A binder for this site on bacterial LolA, a lipoprotein carrier in cell envelope biogenesis, has a mixed surface to satisfy. Aliphatic and aromatic side chains, which tend to favor burial, lie among charged groups, which are costly to bury without a partner. All structures and binding outcomes here were computational predictions, and none came from an assay.

Target sequence: MKHLYILLLSFSLSFASFDKIDSFDASFTQSVTDDKGKTLTYKGHISASKPQNALWSYKEPIQKDVFINSHQVIIVEPEIEQVIIRSIGSSLDFFNMIKNAKEIKKGTYEANFENKIFTITTSEEIIESISYIDEFENRVKIVFESQVQNKDINQEIFIPKYPLDFDIIRD

Starting nanobody: EVQLVESGGGLVQAGGSLGLSCSASGLTFSNHEMGWYRQAPGKQREFVARISSRGRTVYADTVKGRFTISRDNAKNTVYLQMNSLKPEDTAVYYCSSYSGRYPNYWGQGTLVTVSS

In silico complex, binder last:
């Protein structure tokens, strides 16, 4: 028991891996800074569950729900009664941002997915932030609060629901 | 290259009106949600108005009833008509275009100054 405990602690310290995160639930603050240095800040909530389900619920300044799965991204914008359905390849799910992350210094990791580099900061296995440069050269930083890892998440939250009279736009 | 170019900013007295326009190029305009944001000195950029590709509109509470967003897809142009202007409407106004979770393209901004 003592050797197993020491091994688990050493494994946690010497090989930090986000592979043990099967679900992720947190509030977020997202800053998006364009190439002219102009920044817009968004607040919301993320729920994510393996294998590849994520819901980014934006609350401020604009309400929208972004559903991501292995096949598509669905963006529901209730205030303008619009749904955008987009094929995968233009969006990232949460788990791809942290997959195969490599510690580059204490509490800082880098991950690479589809030619994007994600910088992840941590404190005691809590993911504090994820940052990257998107395909439009915006600097994106996402800071998490009130994080809960590996709780049971009702999978029905990942199913988009919206009134039938919403305008549907396929990209 | 996507370009958004705002025009129409200037100095106006409180209670007055001003119309802004934003010309877009390098994108399929009829498929894009368009928006207006503003940034006052020392403040964060804030939402003003947005318009869906099919013409549905949303406004910030602070401008609702005074501002009107519209679009002309044939001219690749989005407009912001600002009426009953107040000194607190003083800001640089930015046109934006959406293709994802957040605005992806921005114009250079146009300054609106409302004198009391």
């Amino acid at each position: 028991m003592k050797h197993l405990y020491i091994l688990l602690l050493s494994f946690s310290l010497s090989f930090a891996s986000f592979d043990k995160i099967d679900s992720f639930d947190a509030s977020f603050t997202q800053s998006v800074t364009d190439d002219k240095g102009k920044t817009l800040t968004y607040k919301g909530h993320i729920s994510a569950s393996k294998p590849q389900n994520a819901l980014w619920s934006y609350k401020e300044p604009i309400q929208k729900d972004v559903f991501i799965n292995s096949h598509q991204v669905i963006i529901v914008e209730p205030e303008i009664e619009q749904v955008i359905i987009r094929s995968i390849g233009s969006s990232l799910d949460f788990f791809n941002m942290i997959k195969n992350a490599k510690e580059i210094k204490k509490g800082t990791y880098e991950a690479n997915f589809e030619n994007k580099i994600f910088t992840i900061t941590t404190s005691e296995e809590i993911i504090e932030s994820i940052s990257y440069i998107d395909e439009f050269e915006n600097r994106v930083k996402i800071v998490f609060e009130s994080q809960v890892q590996n709780k049971d998440i009702n999978q029905e939250i990942f199913i988009p629901k919206y009134p039938l009279d919403f305008d549907i736009i396929r990209d | 290259e996507v370009q958004l170019v705002e025009s129409g900013g200037g100095l106006v007295q409180a209670g007055g009106s001003l119309g802004l326009s934003c010309s877009a190029s390098g994108l399929t305009f009829s498929n894009h949600e368009m928006g207006w944001y503003r940034q006052a000195p020392g403040k964060q950029r804030e939402f003003v108005a947005r318009i869906s590709s099919r013409g549905r509109t949303v406004y910030a509470d602070t401008v609702k009833g005074r501002f009107t967003i519209s679009r002309d897809n044939a001219k690749n142009t989005v407009y912001l008509q600002m009426n009953s202007l107040k000194p607190e409407d003083t800001a640089v106004y930015y046109c934006s275009s959406y293709s994802g979770r957040y605005p992806n393209y921005w114009g250079q901004g146009t300054l609106v100054t409302v004198s009391s």

Numbering runs sequentially along each chain, not by an antibody scheme. Every replacement was in the nanobody and was judged against the template, meaning the best design up to that point. The starting nanobody, which served as the first template, could not be placed reliably on LolA.

## Design 1: CDR2 and CDR3 together

p.Arg54Met/p.Arg56Tyr/p.Tyr102Thr removed two positive charges from CDR2 and a ring from CDR3, none with assignable contacts. Predicted affinity fell. The variant's placement was also uncertain, so no single replacement could be blamed.

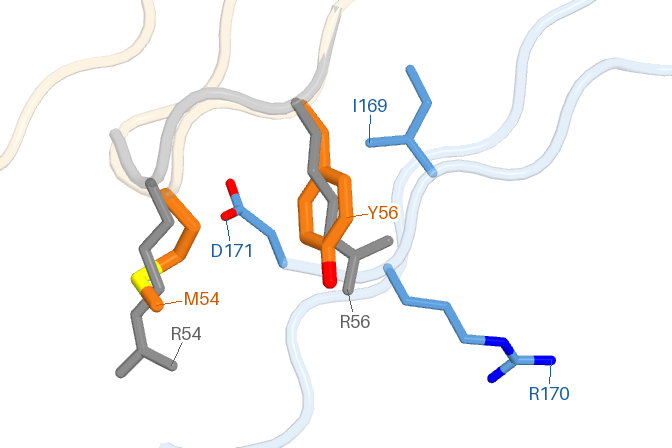
p.Arg54Met/p.Arg56Tyr near target Ile169, Arg170 and Asp171, with the old binder overlaid on the new pose, old side chains gray, new ones orange and target residues blue. The close-ups each come from a single predicted structure, whose polar contacts are dashed; the discussion ignores those that don't recur across predictions.

## Design 2: position 103

p.Pro103Phe exchanged a backbone-constraining CDR3 residue, whose partners were unknown, for an aromatic one. Predicted binding was essentially unchanged. The binding mode remained unresolved, and the template was kept.

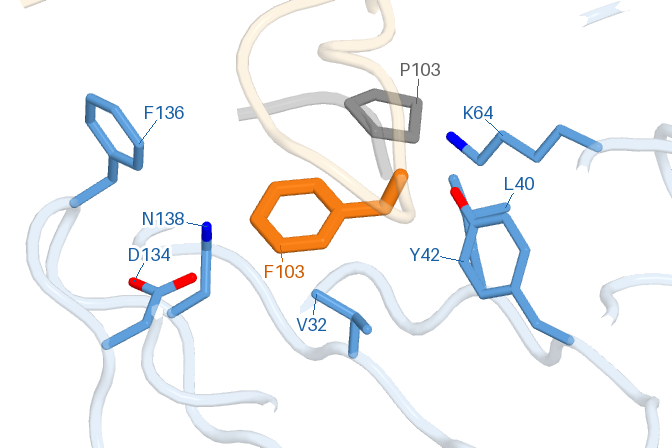
p.Pro103Phe with target Val32, Leu40, Tyr42 and Phe136.

## Design 3: positions 54, 98 and 102

p.Arg54Asp/p.Tyr98Ile/p.Tyr102Leu reversed a CDR2 charge and made two CDR3 tyrosines aliphatic, again with no dependable contacts to start from. The calculation disfavored the combination. No trustworthy complex emerged to explain why.

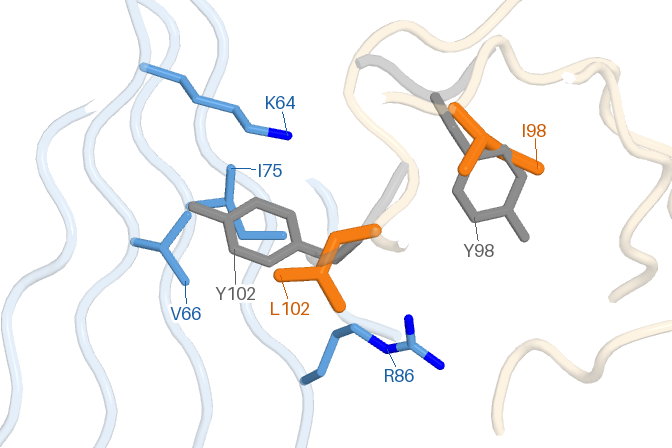
p.Tyr98Ile/p.Tyr102Leu near target Lys64, Val66, Ile75 and Arg86, with the old binder overlaid on the new pose.

## Design 4: position 104

p.Asn104Ala trimmed a polar CDR3 side chain, so far without known partners, to a methyl group. Predicted affinity rose, and this became the template. The nanobody now had a credible pose, with Ala104 against the target's Phe136. A small nonpolar group may have suited that ring better than an amide that must shed water to approach it.

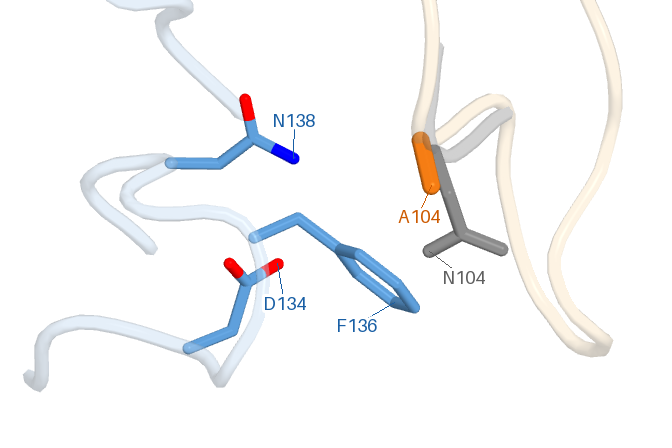
p.Asn104Ala with target Asp134, Phe136 and Asn138.

## Design 5: position 33

p.Glu33Asn shortened and neutralized a CDR1 residue that lay against the target's Ile80, close to the like charge of its Glu77. The result was inferior by the score, and the pose became unreliable. Any relief from repulsion was perhaps outweighed by the shorter side chain's loss of reach.

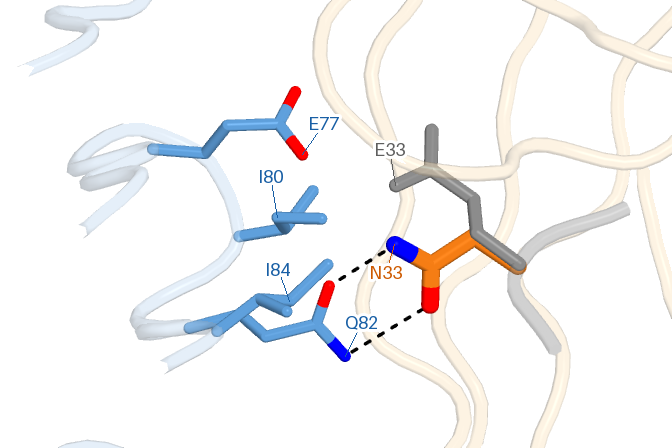
p.Glu33Asn with target Glu77, Ile80 and Gln82.

## Design 6: position 105

p.Tyr105His put a smaller, more polar ring in place of a CDR3 tyrosine that rested on the target's Phe136. Predicted binding was much weaker. The model no longer settled on a placement, suggesting that this template relied on the broader ring to cover Phe136 or support the loop.

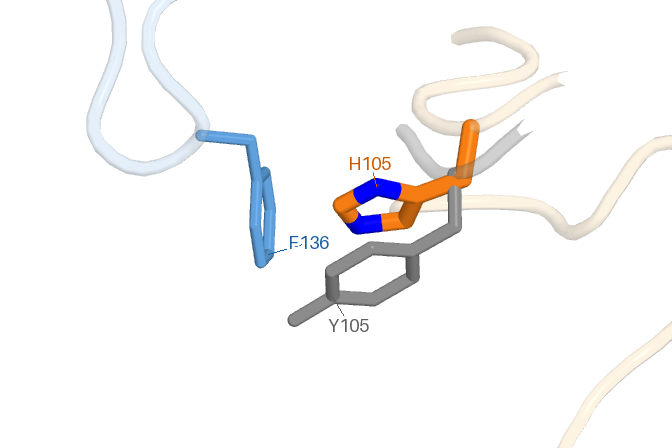
p.Tyr105His beside target Phe136.

## Design 7: positions 99, 101 and 102

p.Ser99Lys/p.Arg101Leu/p.Tyr102Phe reworked CDR3. Ser99 had touched the target's Phe136, Arg101 had met its Tyr58 and Val66 and hydrogen-bonded to its Tyr132, and Tyr102 had met its Val32 and Tyr42 and hydrogen-bonded to its Asp134. The calculation favored the trio, which was carried forward.

Lys99 stayed on the target's Phe136. Leu101 nestled among target Val66, Ile75 and Leu92, with a backbone hydrogen bond to Lys64, while Phe102 met target Gln30, Tyr42 and Tyr58. Nonpolar side chains plausibly suited this greasy stretch of sheet, though no replacement was isolated. The gain came despite losses elsewhere, including the salt bridge from binder Arg50 to target Glu79.

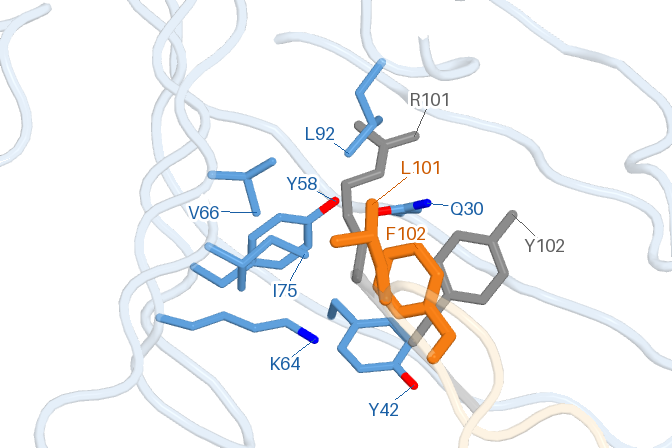
p.Arg101Leu/p.Tyr102Phe with target Gln30, Tyr42, Tyr58, Val66, Ile75 and Leu92.

## Design 8: proline at 54

p.Arg54Pro replaced a CDR2 arginine that lay along the target's Asp167 and formed a salt bridge with it. Predicted affinity fell sharply, and no reliable pose remained. Loss of the charge pair was a likely cause, although proline could also have distorted the loop.

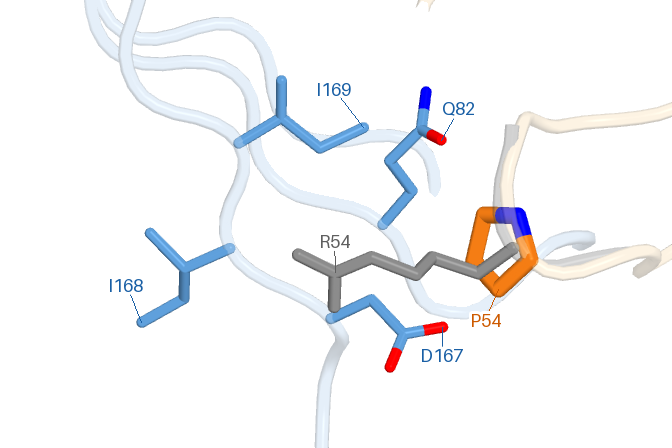
p.Arg54Pro with target Gln82, Asp167, Ile168 and Ile169.

## Design 9: position 52

p.Ser52Phe enlarged a CDR2 residue that only grazed the target's Ile80 and Gln82. This was predicted to impair binding severely. The variant could not be placed with confidence, possibly because the serine occupied a gap too narrow for a ring.

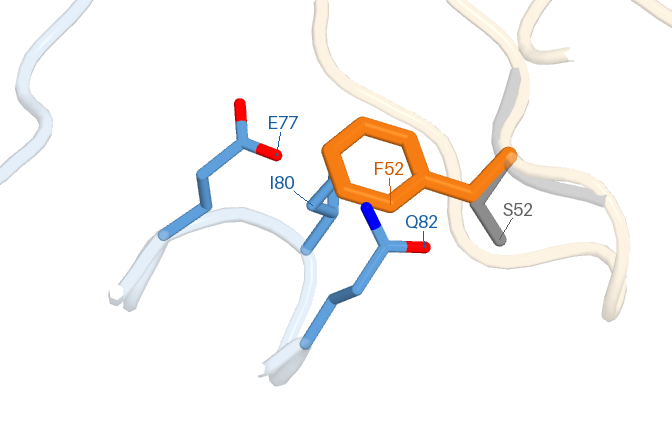
p.Ser52Phe overlaid on the template's pose, with target Glu77, Ile80 and Gln82.

## Design 10: position 99

p.Lys99Tyr swapped the flexible CDR3 side chain lying against the target's Phe136 for an aromatic one. Predicted binding was weaker. Tyr99 still touched that ring, while binder Pro103 gained contact with target Tyr42 and binder Arg45 left target Leu40. These shifts offered no clear explanation.

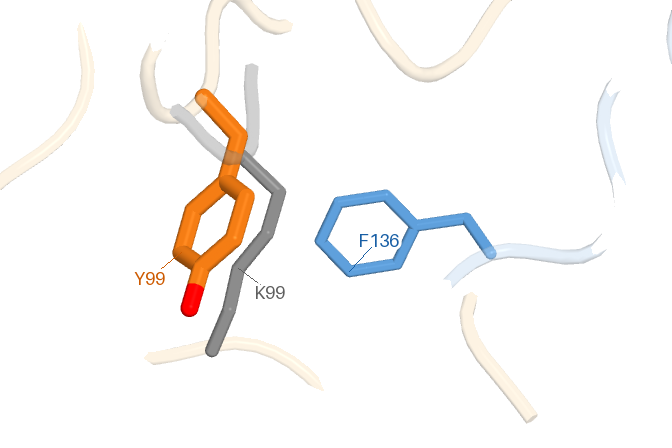
p.Lys99Tyr beside target Phe136.

## Design 11: aspartate at 54

p.Arg54Asp, this time alone, reversed the charge of the residue paired with the target's Asp167. The calculation strongly disfavored it, and the placement became uncertain. An attraction had probably turned into repulsion. Together with the proline result, this suggested that the template needed a cation here.

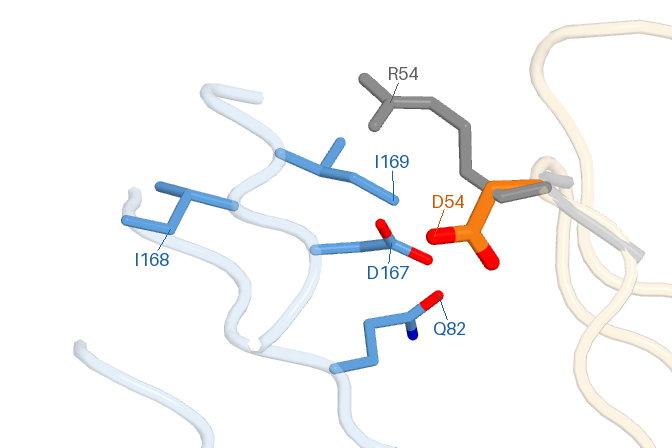
p.Arg54Asp overlaid on the template's pose, with target Gln82, Asp167 and Ile169.

## Design 12: arginine at 53

p.Ser53Arg lengthened and charged a CDR2 residue that had only brushed the target's Gln82 and Ile169. Predicted affinity rose greatly, making this the template.

Arg53 lay along target Asp167 and Ile169 and formed a salt bridge with the aspartate, a pairing that binder Arg56 gave up. Binder Arg54 gained a hydrogen bond to the backbone of target Asp165, and binder Ser52 settled against target Ile80. Arginine probably fitted because its stalk could cover the isoleucine while its charged tip reached the acid.

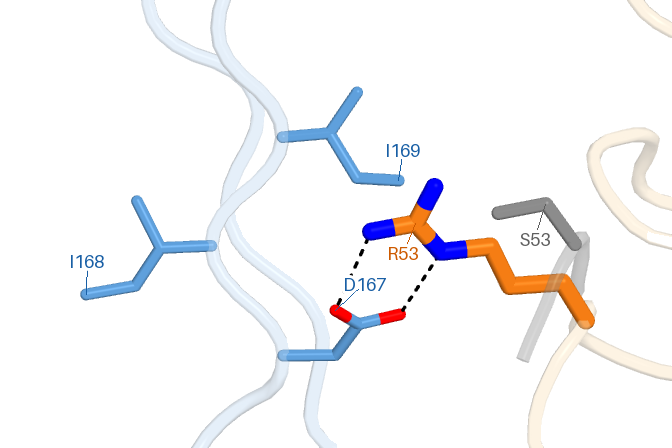
p.Ser53Arg with target Asp167, Ile168 and Ile169.

## Design 13: lysine at 53

p.Arg53Lys kept the positive charge but removed the guanidinium group from the residue engaging target Asp167 and Ile169. Predicted binding was weaker. Lys53 merely skimmed target Ile169 and Asp171, binder Arg56 resumed its bridge to Asp167, and the contacts just gained by binder Ser52 and Arg54 disappeared. Charge alone seemed insufficient, and arginine's reach and flat, multi-donor tip probably mattered.

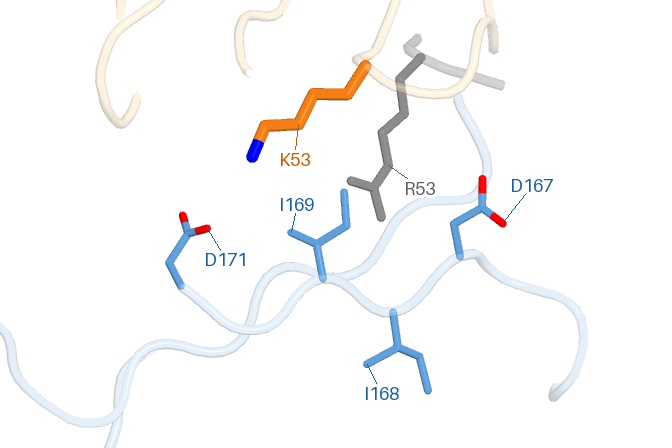
p.Arg53Lys with target Asp167, Ile169 and Asp171.

## Design 14: tyrosine at 53

p.Arg53Tyr offered a neutral ring to the same target pair, Asp167 and Ile169. It was far inferior by the score. Tyr53 kept contact with the isoleucine but had no salt bridge, and binder Arg54 lost its hydrogen bond to the target backbone. Covering Ile169 apparently could not compensate for the missing charge pair.

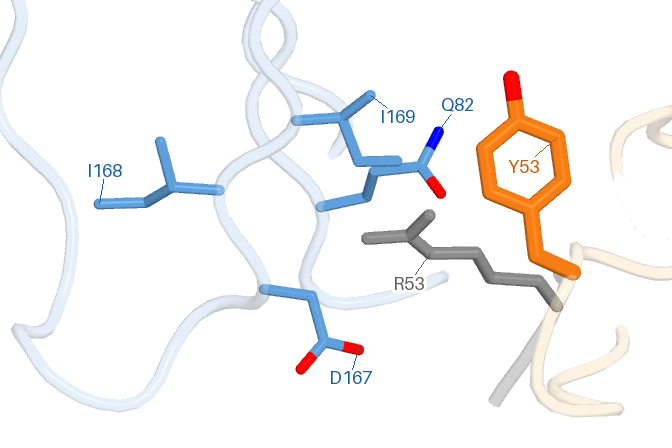
p.Arg53Tyr with target Gln82, Asp167 and Ile169.

## Design 15: lysine at 54

p.Arg54Lys altered the arginine that bridged to target Asp167 and hydrogen-bonded to the backbone of target Asp165. Predicted affinity held about level, and the template stayed. Lys54 still lay against Asp167 but made neither polar bond. With binder Arg53 now pairing with that acid, a long cation nearby may have been enough.

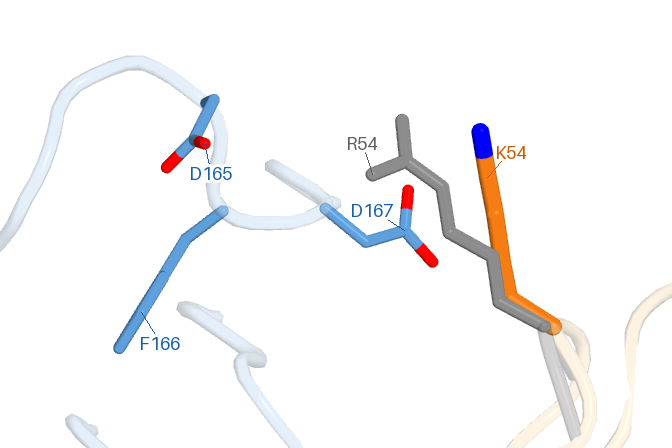
p.Arg54Lys with target Asp165, Phe166 and Asp167.

## Design 16: glutamine at 33

p.Glu33Gln neutralized, without shortening, the CDR1 residue that sat near target Glu77 and now touched and hydrogen-bonded to target Gln82. The calculation showed no real preference, so it was not adopted. Gln33 preserved both interactions with Gln82, and binder Arg45 gained a salt bridge to target Asp34. Given the earlier asparagine result, length seemed more important here than charge, although the templates differed.

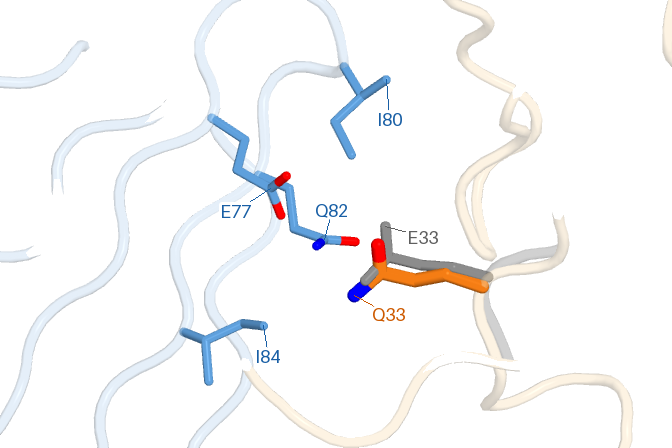
p.Glu33Gln with target Glu77, Ile80 and Gln82.

## Design 17: position 102

p.Phe102His introduced a polar ring where the CDR3 phenylalanine was touching target Gln30, Val32 and Tyr42. Predicted binding was about the same, and phenylalanine was retained. His102 lost Gln30 but kept the other two partners and added a hydrogen bond to Tyr42, which may have offset its smaller surface.

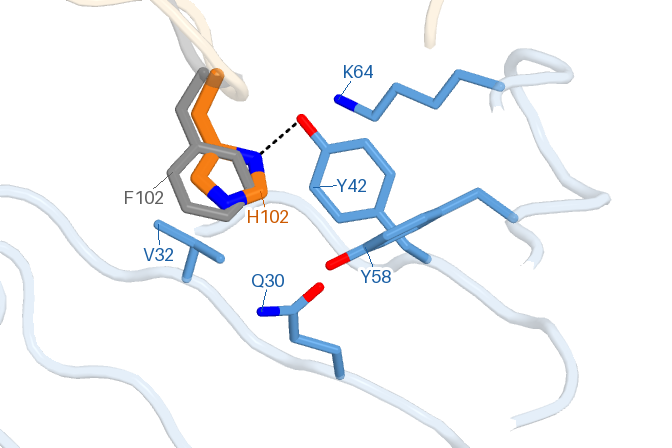
p.Phe102His with target Gln30, Val32 and Tyr42.

## Design 18: glycine at 53

p.Arg53Gly removed the side chain that spanned target Asp167 and Ile169. This was predicted to impair binding greatly. Gly53 made no lasting contact, and hydrogen bonds were lost from binder Glu33, Gln44 and Arg54 to the target's Gln82, Thr41 and Asp165 backbone, respectively. A regained bridge from binder Arg50 to target Glu79 did not make up for them. Arg53 may therefore have steadied the wider interface, although glycine's flexibility could also have contributed.

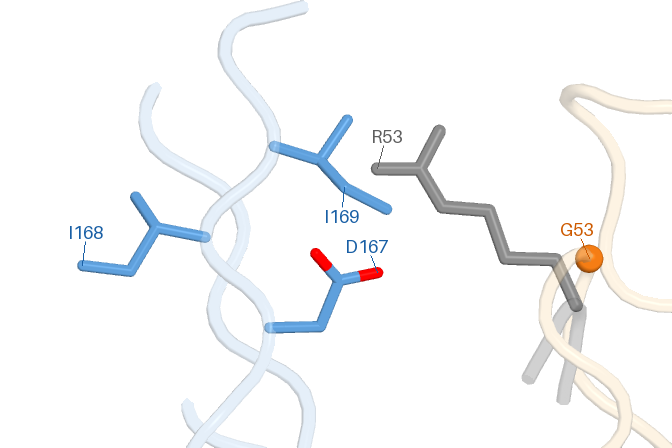
p.Arg53Gly with target Asp167, Ile168 and Ile169.

## The resulting nanobody

Design 12 was the best overall, carrying p.Ser53Arg/p.Ser99Lys/p.Arg101Leu/p.Tyr102Phe/p.Asn104Ala. It was far superior to the starting nanobody by the score, and its interface was modelled with confidence.

Final sequence: EVQLVESGGGLVQAGGSLGLSCSASGLTFSNHEMGWYRQAPGKQREFVARISRRGRTVYADTVKGRFTISRDNAKNTVYLQMNSLKPEDTAVYYCSSYKGLFPAYWGQGTLVTVSS

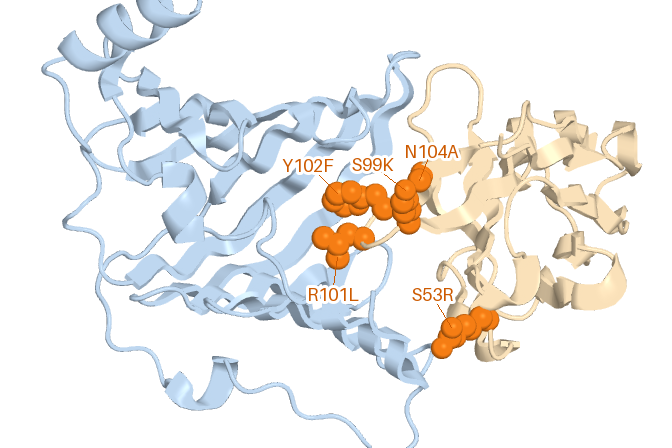
The whole final complex, with the target pale blue, the binder pale orange and side chains that differ from the start as orange spheres.

## What this target wants

The predictions favored a basic CDR2 facing the target's acidic residues. The clearest preference was for arginine at binder position 53, spanning target Asp167 and Ile169, while position 54 accepted arginine or lysine once Arg53 was present. Binder Arg50 and Arg56 added salt bridges to target Glu77 and Glu81.

In CDR3, the favored arrangement put Leu101 among target Val66, Ile75 and Leu92, a phenylalanine or histidine ring at 102 against target Val32 and Tyr42, and Lys99 on target Phe136. Alanine was preferred to asparagine at 104, though neither it nor Tyr105 was among the final contacts. In CDR1, position 33 accepted glutamate or glutamine to reach target Gln82. The framework also took part, untested by replacement, with binder Tyr37, Arg45 and Trp106 around target Leu40 and binder Phe47 on target Pro61 and Ile62.

On the templates tested, the calculations argued against a bulky ring at binder position 52, lysine, tyrosine or glycine at 53, an acid or proline at 54, asparagine at 33, tyrosine at 99 and histidine at 105.